The starting design was a 122-residue nanobody modelled against the RNase III domain of ribonuclease 3 from Mycoplasma genitalium. Nothing was measured in a lab: every structure, and the verdict on every mutation, came from computation.

Target sequence: LATFLKNLDIFPNNWEFFEKAFIHASYINEHEDVSESYDRLEFLGDALIDFVVAKKLFELYPKYNEGLLTRTKIEIVKGENLNRIGMELKLGDFVKLSNGAELTENTVGDVLEALVGAIYEDMG

Starting nanobody: EVQLVESGGGLVQPGGSLTLSCAASGFTVSDYYIAWYRQAPGKKRELVAGIYYNGNRLYADSVKGRFTISRDNAKNSVYLQMNSLRAEDTAVYYCAADKSQILTRLEDFDYWGQGTLVTVSS

Computed backbone of the complex, before any changes:
Amino acid sequence: LATFLKNLDIFPNNWEFFEKAFIHASYINEHEDVSESYDRLEFLGDALIDFVVAKKLFELYPKYNEGLLTRTKIEIVKGENLNRIGMELKLGDFVKLSNGAELTENTVGDVLEALVGAIYEDMG
Amino acid sequence: EVQLVESGGGLVQPGGSLTLSCAASGFTVSDYYIAWYRQAPGKKRELVAGIYYNGNRLYADSVKGRFTISRDNAKNSVYLQMNSLRAEDTAVYYCAADKSQILTRLEDFDYWGQGTLVTVSS
């Protein structure tokens, strides 16, 4: 995980957020020392991605009307695109799962959002 | 010389089963992300299943519960067990391997096999 974050130019101040971003809810059921999954970080990260993309589109395309901005944003932030990006980053390699649990494309996208949430909470 | 060789493709009836094999030479499969992709005529190549070097397994929603990916380190091979096959599973299936820990497009994966044809037809 540390090597992966370094390759993205991410240098954690509080590692707890980044470790939590990769904890699947299934993991908690088998590990009494872990109380939280990535779910809350995912919630935050979803809002952050939506905002950042909307802001960037607003700045880059001042002549787009609201409808075109909205359609463009949806294509960028849609779950299929986030899942693809998470798979291309191989985020699944760092996910902690219960024995027998398996990843889906959506799980990999959720972890990407959780990672974004962790970055924000650690670095503001 | 590095190679990925797929085998096990063929013609099968709907509801049938096939096992695809991906035999690696020139590198150790457990050091790589190994995945099966498929491409039907006129469509984009799409993920079917993947296995990470830590053993985590990934499935596309369309195949979850029907397909199982596994790795045999002693044989340096990865397998795709395909059950309950449907006509929509008809495609060329490719095995791919990548060690990169940065964002990697499909065309930039370290190694690709030649592909094996799976046809599901009544």

Numbering runs sequentially along each chain, not by an antibody scheme. CDR2 supplied most of the interface. Its Y52 lay against target K90, G92, D93 and L103, while Y53 and N54 hydrogen-bonded to target D93, and N56 to the backbone of target G92 and V95. Binder R57 and Y59 paired backbone to backbone with target L103, R57 formed a salt bridge with target E102, and L58 rested on target M87, L103 and T104. Binder Y33 in CDR1 and D98 and S100 in CDR3 gathered around target K90. Further along, CDR3 met target E88 and L89, and framework L47 touched target E105.

The first design changed Y to N at position 53, N to L at 54, N to Y at 56 and Y to R at 59. It greatly underperformed the start in silico, so the start remained the reference, meaning the best design so far. No reliable pose emerged. Larger, less polar side chains at 54 and 56 may have disrupted hydrogen bonding to the target backbone.

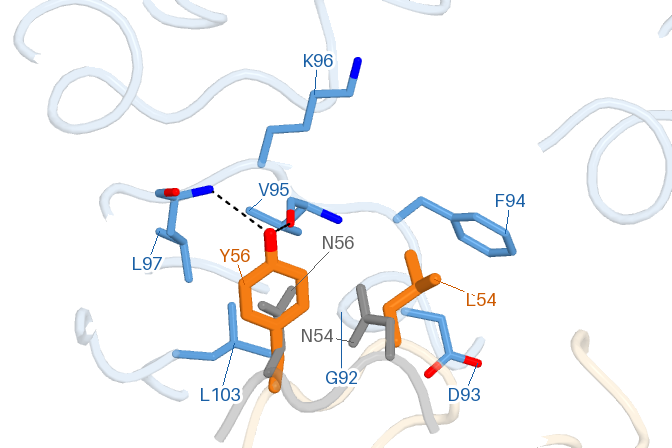
N to Y at 56 and N to L at 54 near target G92, D93 and V95, with old side chains gray, new ones orange and target residues blue. Dashes in these pictures mark polar contacts in a single prediction; the text counts only contacts that most of the models share.

The next design combined Y to D at position 53, D to S at 98, Q to P at 101 and I to Y at 102, and was predicted to impair binding severely. The complex could not be placed with confidence. Charge was a plausible cause, since D53 would bring an acid near target D93, and S98 could not keep the salt bridge to target K90.

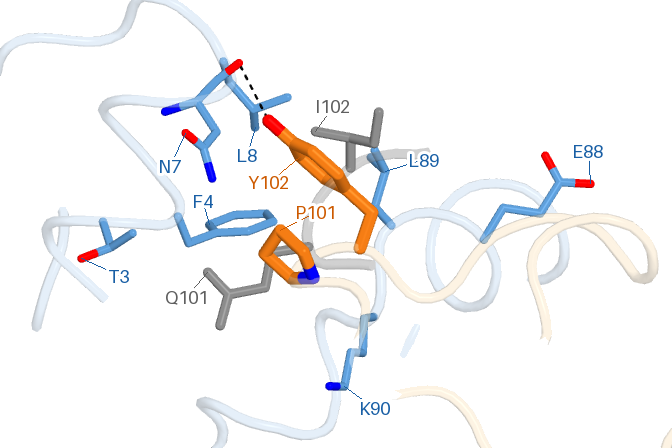
I to Y at 102 and Q to P at 101, beside target F4, N7, L89 and K90.

Y to D at position 53, N to I at 56, R to K at 57 and L to A at 103 together underperformed badly in silico, leaving the pose uncertain. Isoleucine lacks the amide with which N56 could bond to the target backbone, and alanine would offer less surface to target E88 and L89. Neither effect was isolated.

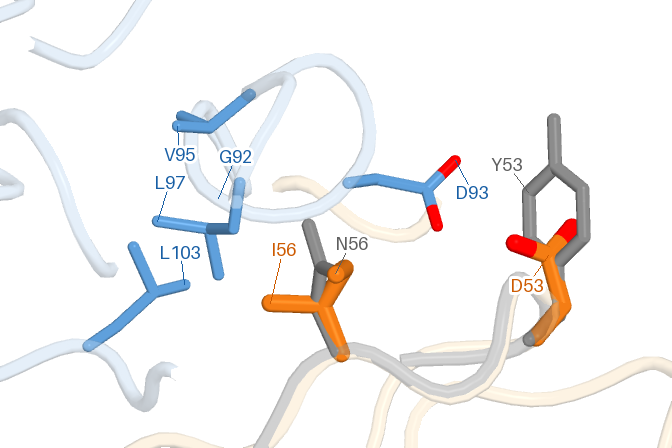
N to I at 56 and Y to D at 53, overlaid on the reference pose near target G92, D93 and V95.

Mutating Y to F at position 33 and Y to Q at 59 was predicted to improve binding, and this design became the reference. F33 still lay against target K90, suggesting that the ring sufficed there. Q59 replaced packing against target E102 with a hydrogen bond and kept the backbone pairing with target L103. Binder R57 also gained a hydrogen bond to the backbone of target G100.

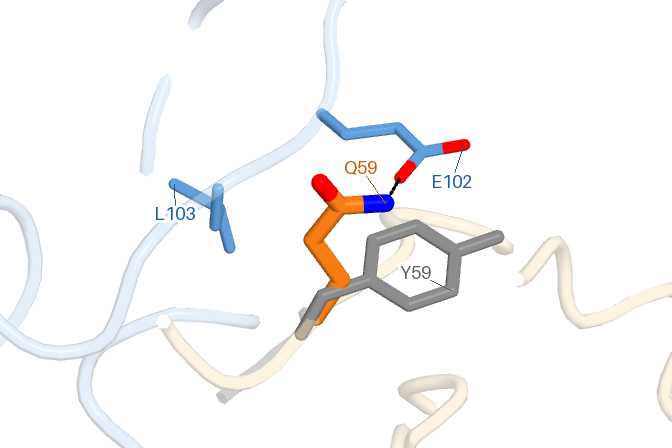
Y to Q at 59, with target E102 and L103.

A design with N to F at position 56, L to V at 103 and R to M at 105 underperformed that reference by a wide margin in silico. It had no dependable pose. Binder R105 had only grazed target E88, so losing the N56 hydrogen bonds seemed a likelier cause, perhaps alongside poorer packing by the shorter valine.

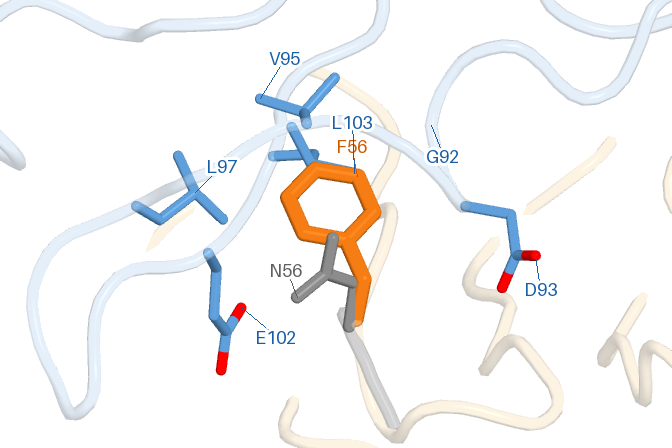
N to F at 56, superimposed on the reference pose among target G92, D93, V95 and L97.

F to Y at position 33, Q to I at 101 and R to N at 105 outperformed the reference in silico and were carried forward. Binder Q101 had made no stable contact, whereas I101 brushed target F4, N7, L89 and K90, a partly hydrophobic patch that may suit isoleucine. Positions 33 and 105 kept their contacts. Binder Y53 gained a hydrogen bond to target K90, I102 met target L89 and D61 met target E105. In exchange, binder L103 left target L89, and binder T104 lost its backbone bond to target E88.

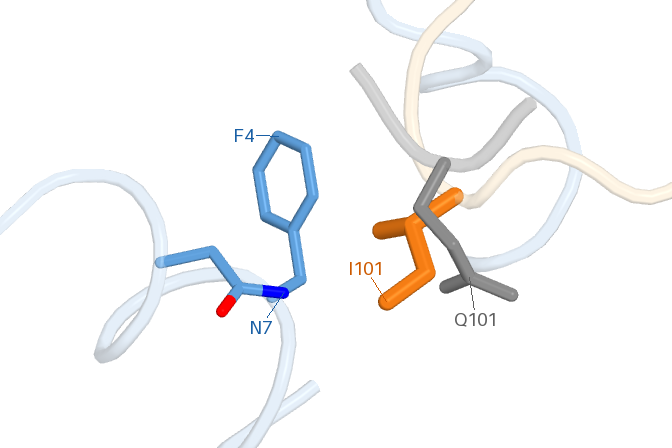
Q to I at 101, with target F4 and N7.

Changing Y to F at position 33, N to Y at 56, R to Y at 57 and L to T at 58 was predicted to impair binding greatly. No trustworthy complex resulted. F33 had been tolerated earlier, which pointed toward CDR2, where the mutations removed the N56 amide, the charge facing target E102 and the leucine against target M87.

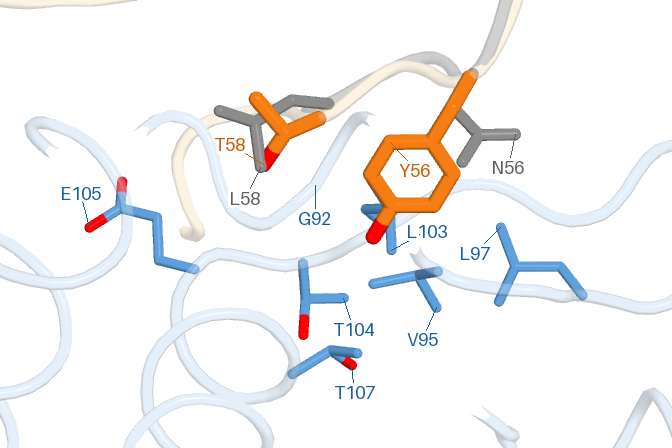
N to Y at 56 and L to T at 58, placed on the reference pose by target G92, V95, L103 and T104.

N to S at position 54 with R to K at 57 left predicted binding about unchanged, and the reference stayed. S54 preserved the hydrogen bonding to target D93 and also bonded to its side chain. K57 kept the backbone pairing with target L103 but lost the salt bridge to target E102 and the bond to target G100. These effects may have cancelled, or each may have been small.

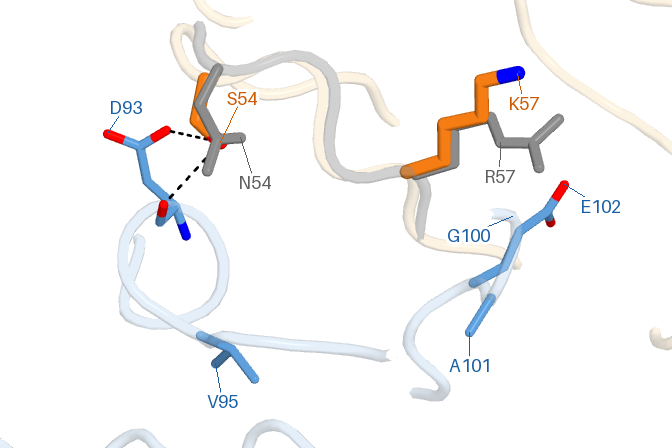
R to K at 57 and N to S at 54, near target D93, G100 and E102.

Another design took Y to N at position 53, N to M at 56, R to S at 57 and L to H at 103, and underperformed heavily in silico. Its placement was unresolved. Methionine is flexible but cannot reproduce asparagine's hydrogen bonds, consistent with a need for N56, although all the replaced residues had contacted the target.

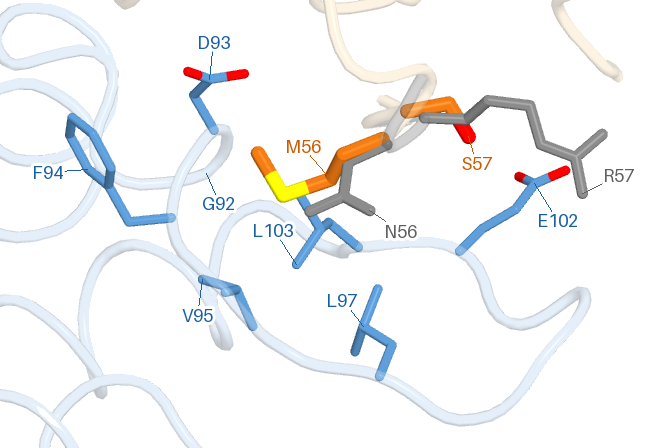
N to M at 56 and R to S at 57, overlaid on the reference pose beside target G92, V95 and E102.

Y to H at position 53, K to N at 99 and L to D at 106 were predicted to impair binding. H53 hydrogen-bonded to target D93 but lost the tyrosine's contact with target K90, which binder L103 also left. Position 99 remained marginal. Binder L106 had rested on target R84, M87 and E88, whereas D106 held no lasting contact, possibly because E88 repelled it.

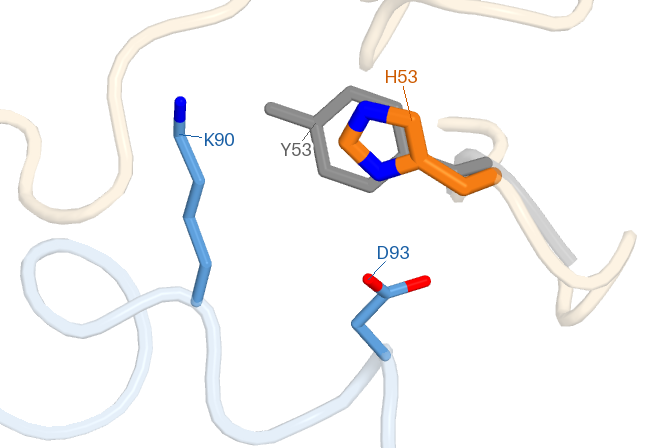
Y to H at 53, with target K90 and D93.

With only Y to N at position 53 and N to F at 56, the next design strongly underperformed in silico. No convincing pose was found. A phenyl ring probably fitted poorly where N56 had bonded to target G92 and V95, though a contribution from N53 could not be excluded.

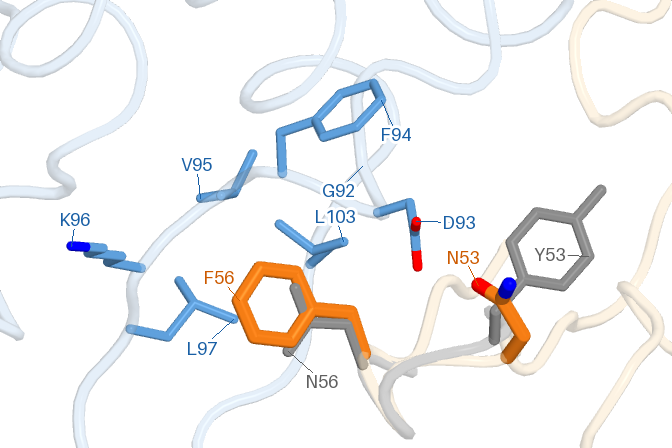
N to F at 56 and Y to N at 53, set on the reference pose near target G92, D93 and V95.

Mutating L to D at position 58, L to H at 103 and L to I at 106 was predicted to impair binding sharply. The binding mode was uncertain, but aspartate would put a charge against hydrophobic target M87 and L103, a likely penalty. The CDR3 mutations may also have disturbed packing around target E88.

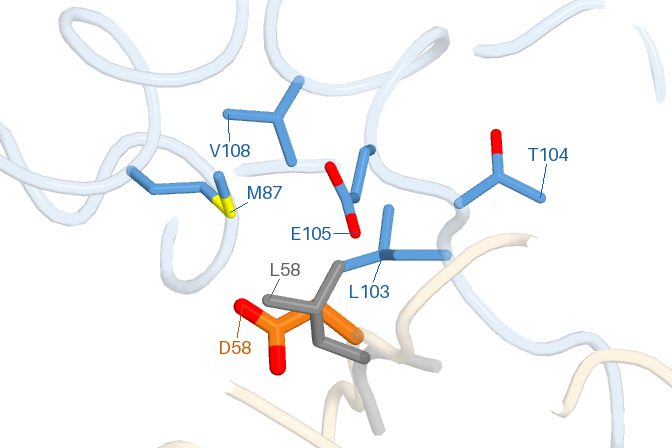
L to D at 58, superimposed on the reference pose beside target M87, L103 and T104.

The design carrying Y to K at position 52, Q to Y at 59 and D to L at 98 underperformed severely in silico and gave no reliable complex. Y59 had been accommodated at the start, so suspicion fell on the other mutations. They replaced a ring beside target K90 with a like charge and removed that lysine's salt-bridge partner.

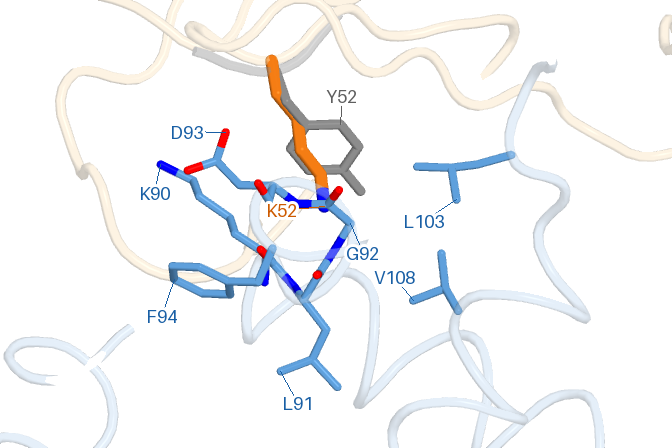
Y to K at 52, placed on the reference pose among target K90, G92, D93 and L103.

Y to T at position 52, L to Y at 58, D to Y at 98 and L to E at 103 were predicted to impair binding greatly. Without a credible pose, the cause stayed open. Candidates included reduced packing at 52, crowding at 58, the missing salt bridge to target K90 and a new acid beside target E88.

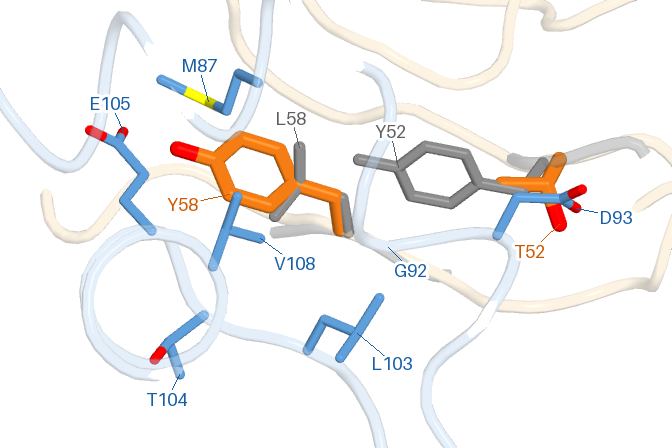
L to Y at 58 and Y to T at 52, overlaid on the reference pose near target M87, G92, D93 and L103.

A design combining Y to P at position 53, N to S at 54, Q to Y at 59 and L to Q at 106 outperformed the reference in silico and replaced it. P53 gave up hydrogen bonds to target K90 and D93 but still lay against D93, whose side chain now accepted a bond from S54. Y59 again rested on target E102, while Q106 only skimmed target E88. Packing appeared between binder Y33 and target M87, binder L47 and target E105, and binder D98 and target K90. Binder R57 lost its bond to target G100, and D61 lost both a backbone bond and a like-charge approach to target E105. Proline may have steadied CDR2, and reduced repulsion may have helped, but no single mutation could be credited.

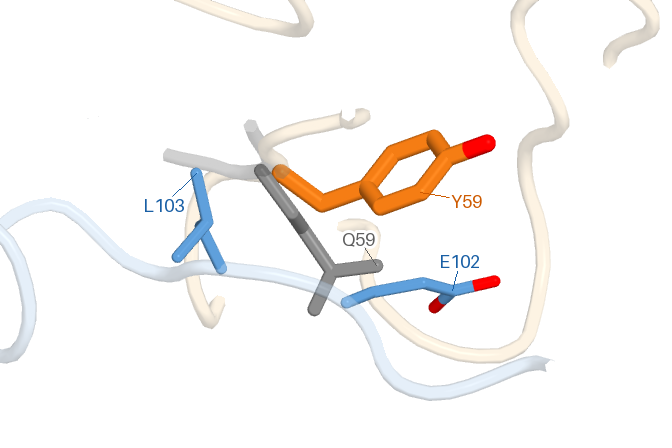
Q to Y at 59, with target E102 and L103.

That design was the best overall and far outperformed the start in silico, with a confidently modelled interface. It differed from the start by P53, S54, I101, N105 and Q106.

Final nanobody: EVQLVESGGGLVQPGGSLTLSCAASGFTVSDYYIAWYRQAPGKKRELVAGIYPSGNRLYADSVKGRFTISRDNAKNSVYLQMNSLRAEDTAVYYCAADKSIILTNQEDFDYWGQGTLVTVSS

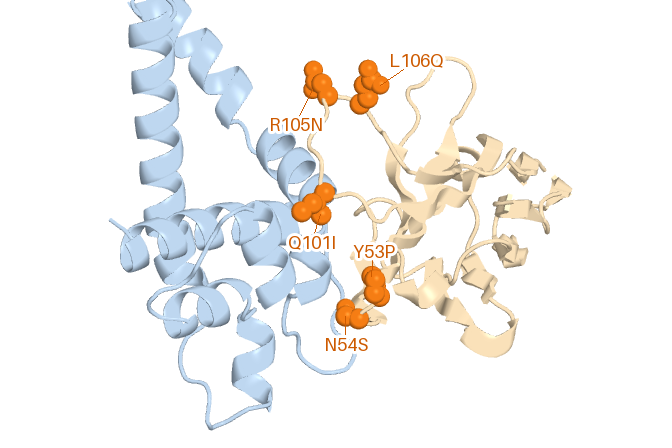
The whole final complex, with the target pale blue, the binder pale orange and side chains that differ from the start as orange spheres.

The predictions favored a binder whose CDR2 followed the target's exposed backbone: a small polar residue at 54 for target D93, asparagine at 56 for target G92 and V95, and backbone pairing from 57 and 59 to target L103. Around these, they favored an aromatic ring at 52, leucine at 58, and a ring at 33 with an acid at 98 to hold target K90. Hydrophobic side chains at binder 101 and 103 appeared to suit the patch formed by target F4, I85 and L89. There was room for tyrosine or proline at 53, arginine or lysine at 57, and tyrosine or glutamine at 59. The predictions disfavored bulky or hydrophobic residues at 56, acids at 53, 58 or 106, and replacement of binder Y52, D98 or L103, though each warning rested on designs with several mutations.